Side-chain changes in a nanobody designed against a RelE/ParE-like toxin

The starting design is a nanobody modelled with all three CDR loops against a bacterial RelE/ParE-like toxin, the toxin component of a toxin-antitoxin system. Structures and outcomes alike are computed, so every statement about binding is a prediction.

Target: MPIQHKIYPEARRRMIDIWHYTDKKWGEQQADKYIRGIYNAIEKASESKYLWRKVEHEEIKGIFYIIYQYHHIFFRELSEGRLGVVNVLHSRMDIPSRLKESIE

Starting nanobody: QVQLVESGGRLVQTGGSLRLSCAASGDTFRILYMGWFRQAPGKEREFVAAINWGGDRTYYADSVAGRFTISRDNAKNTVALQMNSLKPEDTAIYYCAAEDILGEWGEYDYWGQGTQVTVSS

Modelled complex:
Amino acid sequence: MPIQHKIYPEARRRMIDIWHYTDKKWGEQQADKYIRGIYNAIEKASESKYLWRKVEHEEIKGIFYIIYQYHHIFFRELSEGRLGVVNVLHSRMDIPSRLKESIE
Amino acid sequence: QVQLVESGGRLVQTGGSLRLSCAASGDTFRILYMGWFRQAPGKEREFVAAINWGGDRTYYADSVAGRFTISRDNAKNTVALQMNSLKPEDTAIYYCAAEDILGEWGEYDYWGQGTQVTVSS
């Protein structure tokens, strides 16, 4: 079976929102391509810890991120090489408060 | 919507080889992983193999590792399963399956109707 990374509820909701926004602006095929790109970036991150950037914040521990185009993908490390994606936020949003909300 | 149609199932002898094919049609940009499952009479459907969109990640059940190879041609919207060194226990209906990009990760949302593979002694 493929490794089953976990997409937390907030992150999943955000990815669905990104899909709809992209579909409205550029059509369904572009929306699918963008979301596919996010999934591929998560898989690549799970195989390559050197890509990880650490969230530097006193109240946010054990959260890392990668960047895919216009979005930051925030995740924590889980057992057996899996990642737990806690949020996907547009790069202009910031964002300690949104991360604190999603990691609870 | 996505439709999946399998082909290539037939009777082969133990030790033989067989190639299954699955054609996807419809909104094929919706597809992430594609895979093969199988179900023998009286048994639960079991995972056989999966491949991601890019074709660079493949997964196999332990029972078929080293004997089966999954491959994908996105230009033709097909996935194939090359089955070598076939054994009687490989006898089953083989189903093609695909994940929807907006579905739950690890769940297959689209299924074909199956193709019968029979391996004789």

Numbering runs sequentially along each chain, without an antibody scheme. The nanobody covers a target helix running from Glu28 through Glu43, the neighbouring Arg12 and Trp19, and the N-terminal segment. CDR1 lies along the helix, CDR2 sits near target Arg36 and Glu43, and CDR3 reaches from the helix to target Arg12 and His5. Each mutant is made from, and compared with, the best design so far, called the reference. Mutations are always in the nanobody, and target residues are identified as such.

In the Arg30→Phe/Gly103→Asp mutant, predicted recognition of the target is far poorer, and no reliable pose emerges. Arg30 in CDR1 only grazes target Trp19, Glu28 and Asp32, while the backbone of Gly103 in CDR3 hydrogen-bonds to target Arg12. Removing a positive charge near acidic residues or constraining that backbone could each be responsible.

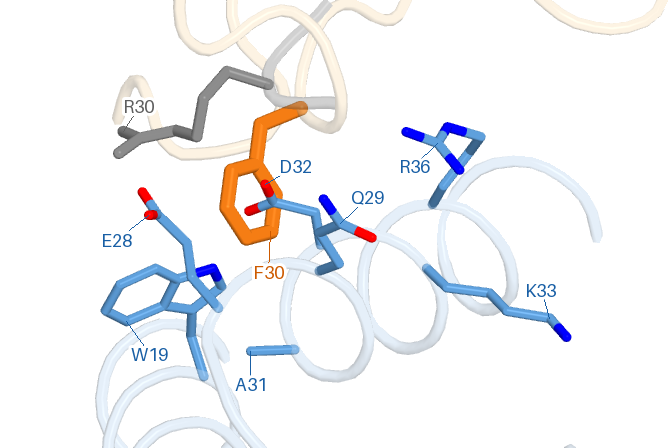
Arg30→Phe near target Trp19, Glu28 and Asp32, with the mutant laid onto the earlier pose (old side chain gray, new one orange, target residues blue). The close-ups each come from a single predicted structure, whose polar contacts are dashed; the discussion ignores those that don't recur across predictions.

The next mutant is Asn52→Tyr/Gly54→Asp, and its predicted affinity worsens greatly. In the reference these CDR2 positions contribute little beyond a light touch of Asn52 on target Glu43. The mutant has no dependable pose, so contacts cannot explain the loss.

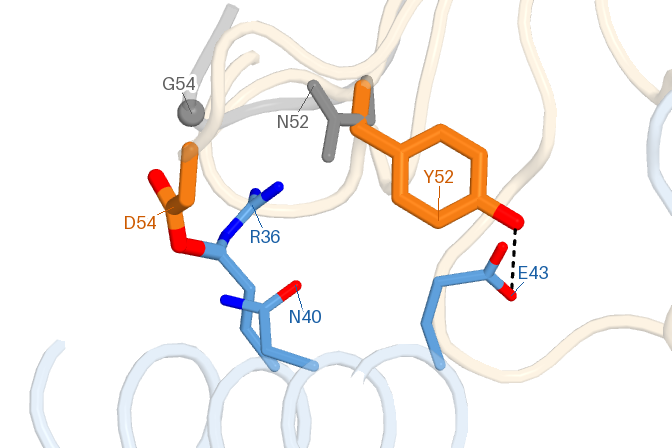
Asn52→Tyr/Gly54→Asp with target Arg36, Asn40 and Glu43.

Predicted affinity after Thr28→Ile/Asn52→Tyr stands about level with that of the reference, which is retained. Ile28 just brushes target Arg36. Tyr52 reaches further than asparagine, packing against target Tyr39 and Glu43 and hydrogen-bonding to Asn40. However, the pose shifts and Trp53 leaves target Arg36, so gains and losses may cancel.

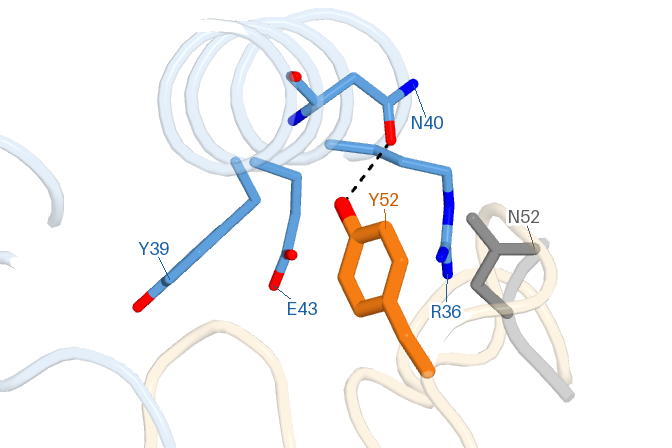
Asn52→Tyr with target Arg36, Tyr39, Asn40 and Glu43.

In the Phe29→Leu/Asn52→Tyr mutant, predicted recognition is better, and this becomes the reference. Tyr52 makes the same contacts, again in a shifted pose. Where Phe29 lay against target Gln29 and Asp32, Leu29 lies against Asp32 and Lys33, keeping the backbone hydrogen bond to Arg36. The smaller side chain may fit the helix better, although its effect is not tested alone.

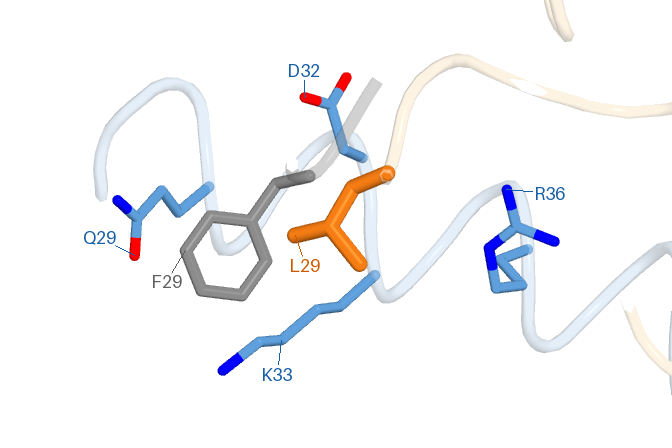
Phe29→Leu with target Gln29, Asp32, Lys33 and Arg36.

With Trp105→Ile, predicted affinity is roughly maintained, and the reference stays. In the current pose this CDR3 tryptophan rests on target Pro2, Gln4 and Lys6 and hydrogen-bonds to the His5 backbone. Isoleucine instead packs against target Gln4, Ile7 and Tyr39, suggesting that another hydrophobic side chain can compensate for the ring.

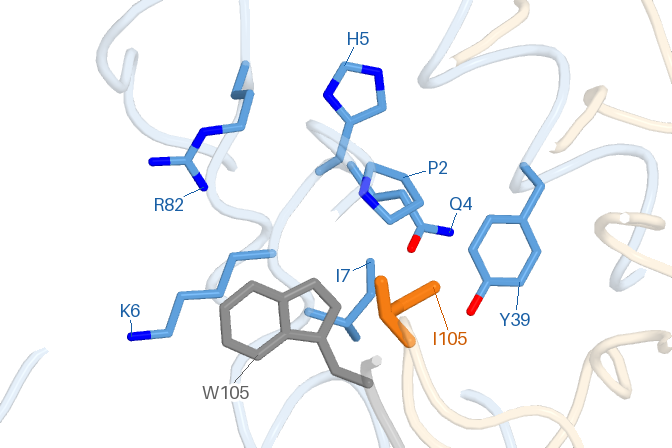
Trp105→Ile with the target's N-terminal segment and Tyr39.

Predicted affinity after Asp27→Asn stands above that of the reference, and the mutation is kept. Asp27 in CDR1 places a negative charge close to target Glu28. Asparagine is nearly the same shape but neutral, and it hydrogen-bonds to target Asp32. The gain probably comes from exchanging repulsion for a hydrogen-bond donor.

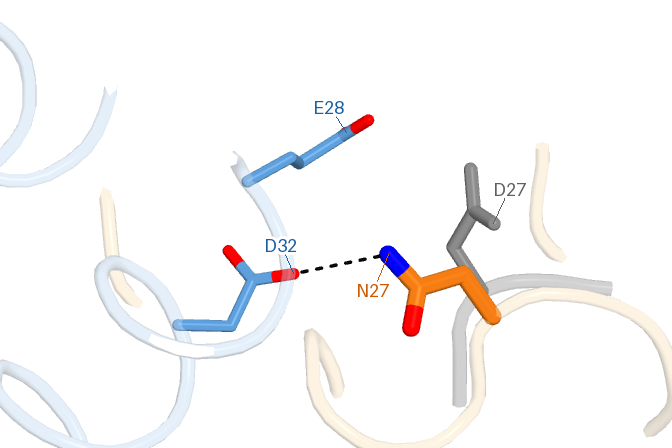
Asp27→Asn with target Glu28 and Asp32.

In the Leu29→Tyr/Arg57→Phe mutant, predicted recognition is far poorer, with no credible pose. Phenylalanine cannot form the salt bridge between Arg57 in CDR2 and target Glu43, and tyrosine returns a bulky ring to the site beside target Asp32 and Lys33. Either may contribute.

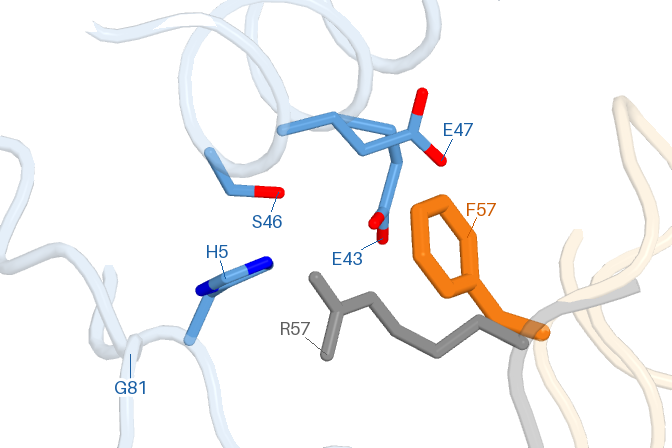
Arg57→Phe with target His5, Glu43, Ser46 and Glu47.

With Ile31→Val/Asp109→Ala, predicted affinity worsens. Val31 preserves the backbone hydrogen bond to target Arg36, and position 109 makes no steady target contact in either form. Elsewhere, Tyr33 loses its packing on target Gln4 and Trp105 its packing on target Lys6. The effect may be indirect, as contacts at the mutated sites do not explain it.

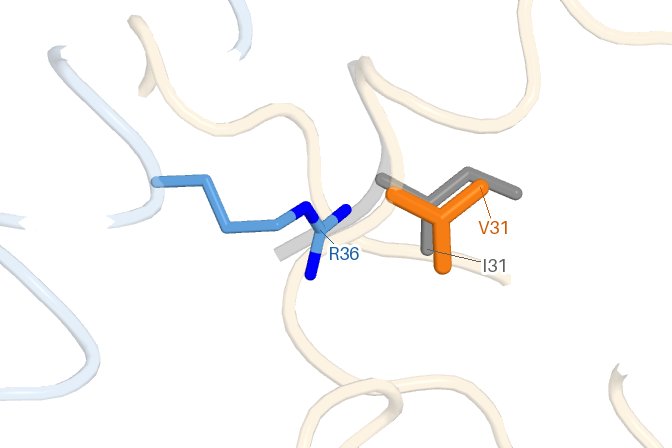
Ile31→Val with target Arg36.

Predicted affinity after Gly54→Asp/Glu99→Ile stands above that of the reference, and both mutations are carried forward. Gly54 scarcely meets the helix, whereas Asp54 forms a salt bridge with target Arg36 and a hydrogen bond with Asn40. In CDR3, Ile99 gives up the glutamate's hydrogen bond to target Gln4. The new charge pair is an attractive explanation, but it is not isolated. Asp54 with Tyr52 fared badly in the starting design, so their value appears to depend on the surrounding sequence.

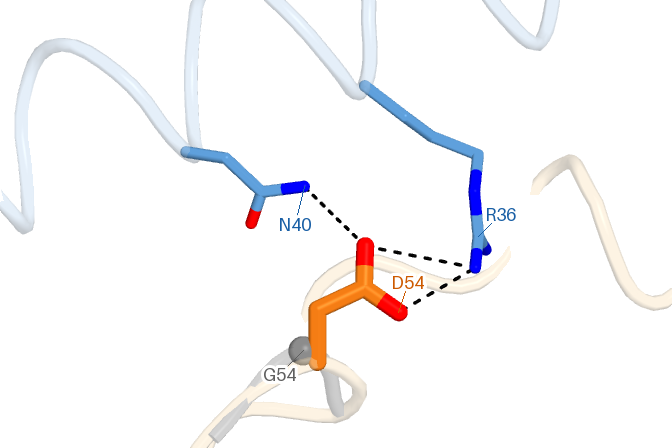
Gly54→Asp with target Arg36 and Asn40.

In the Ile101→Asn/Trp105→Asn mutant, predicted recognition is far poorer. Ile101 packs along target Asp32, Ile35 and Arg36, while Asn101 sits against Ile35 and Tyr39. Asn105 hydrogen-bonds to the backbone of target Ile7 but loses the tryptophan's packing. CDR1 also loses its backbone bonds to target Arg36. Small polar groups seem a poor substitute for hydrophobic bulk at one or both sites.

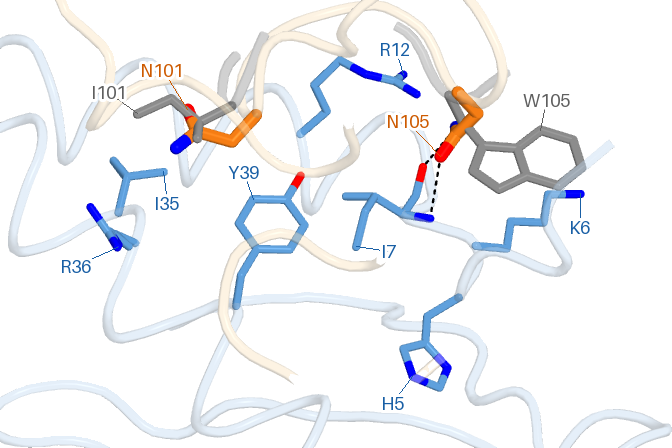
Ile101→Asn/Trp105→Asn with target His5, Ile7, Ile35 and Tyr39.

With Tyr52→Ser, predicted affinity worsens greatly. Tyr52 hydrogen-bonds to target Asn40 and to the backbone at Tyr39 and Asn40, and it packs on Glu43. Serine makes no lasting contact, the pose shifts, and Asn27 loses its bond to target Asp32. This single mutation shows how much the reference depends on the tyrosine, probably for its reach.

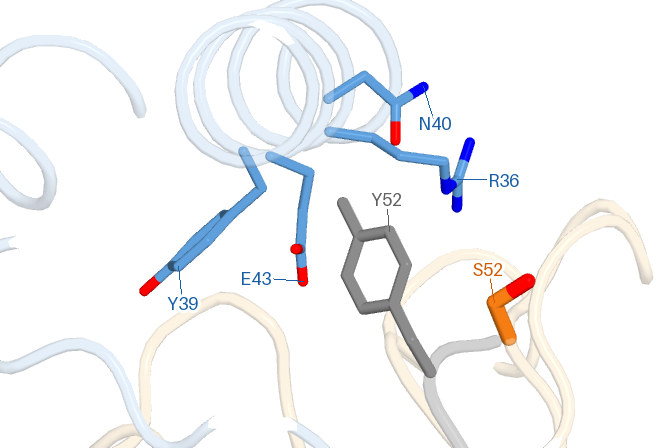
Tyr52→Ser with target Arg36, Tyr39, Asn40 and Glu43.

Predicted affinity after Thr28→Ile/Tyr52→Asn stands far below that of the reference. Neither new side chain holds a target contact, and the pose shifts much as it does with serine. That resemblance points to the missing tyrosine, even though asparagine is the original residue.

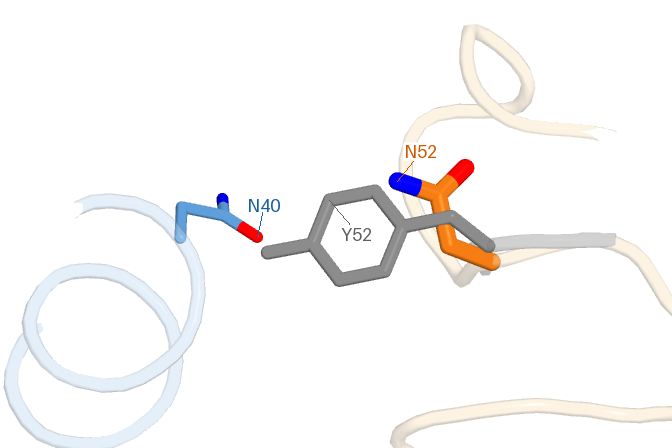
Tyr52→Asn with target Asn40, the old binder laid onto the new pose.

In the Tyr59→Leu mutant, predicted recognition is better, making this the new reference. Both side chains pack on target Ile3. With leucine, Tyr33 and Ala50 also reach that residue, and Arg57 hydrogen-bonds to its backbone. The smaller side chain may let the target's N-terminal segment settle closer, outweighing some contacts lost elsewhere.

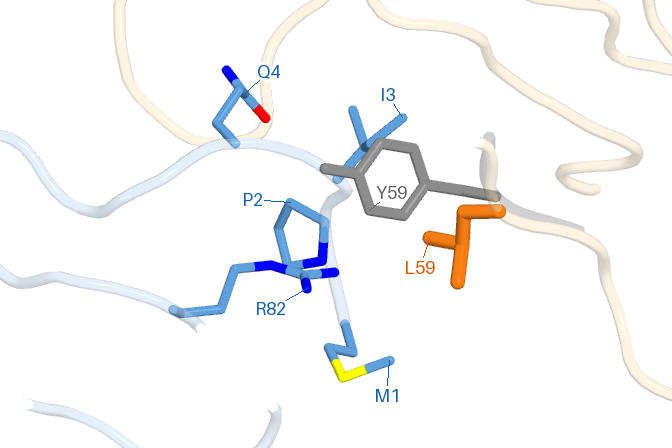
Tyr59→Leu with target Met1, Pro2, Ile3 and Gln4.

With Leu32→Tyr/Gly106→His, predicted affinity worsens greatly, and the model finds no convincing pose. Leu32 in CDR1 packs on target Tyr39, and the backbone of Gly106 in CDR3 hydrogen-bonds to target Gln4. Both mutations add bulk at existing contacts, so crowding at either is plausible.

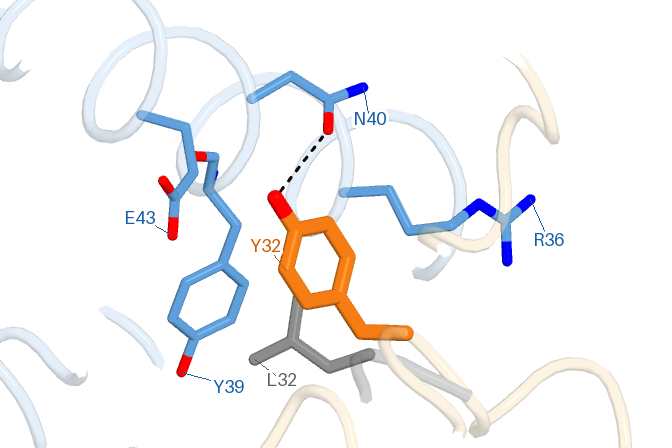
Leu32→Tyr with target Arg36, Tyr39, Asn40 and Glu43.

Predicted affinity after Leu29→Val/Ile31→Leu stands far below that of the reference, again without a reliable pose. Leu29 now spans target Gln29, Asp32, Lys33 and Arg36, and both positions bond to Arg36 through their backbones. Changes in length and branching may disturb this stretch of CDR1, though the two effects cannot be separated.

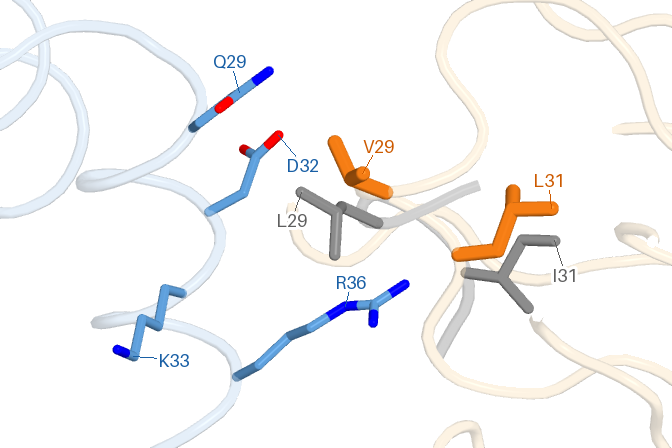
Leu29→Val/Ile31→Leu with target Gln29, Asp32, Lys33 and Arg36.

In the Leu32→Val mutant, predicted recognition is far poorer. Valine still packs on target Tyr39, but Asn27 loses a hydrogen bond to target Glu28, Leu29 leaves target Gln29, and Tyr33 leaves target Ile3. The shorter, β-branched residue may alter how the whole loop sits.

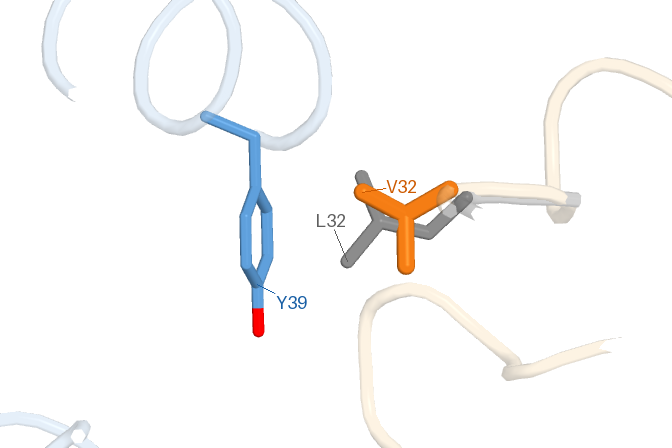
Leu32→Val with target Tyr39.

The best design therefore carries Asp27→Asn/Phe29→Leu/Asn52→Tyr/Gly54→Asp/Tyr59→Leu/Glu99→Ile. Its interface is modelled with confidence, and its predicted binding is far better than that of the start.

Final nanobody: QVQLVESGGRLVQTGGSLRLSCAASGNTLRILYMGWFRQAPGKEREFVAAIYWDGDRTLYADSVAGRFTISRDNAKNTVALQMNSLKPEDTAIYYCAAIDILGEWGEYDYWGQGTQVTVSS

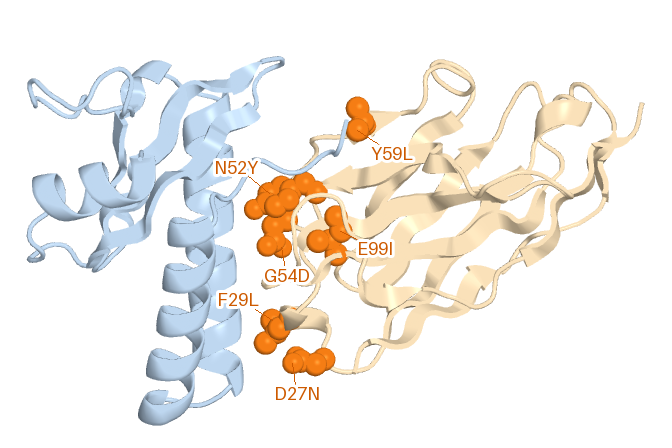
The final complex, with the target pale blue, the nanobody pale orange and side chains that differ from the start as orange spheres.

Against this target, the predictions favor a close fit along the helix with matching charges. The clearest preferences, from single mutations, are neutral Asn27 beside target Glu28 and Asp32, Leu32 on target Tyr39, Tyr52 reaching target Asn40 and Glu43, and Leu59 on target Ile3. Position 105 accepts either tryptophan or isoleucine. Paired mutations give weaker support to Leu29, Ile31 and Ile101 along the helix, Asp54 opposite target Arg36, Arg57 opposite target Glu43, and glycines at 103 and 106, whose backbones bond to the target. The predictions disfavor a negative charge at 27, short side chains at 52, valine at 32, and making both 101 and 105 small and polar.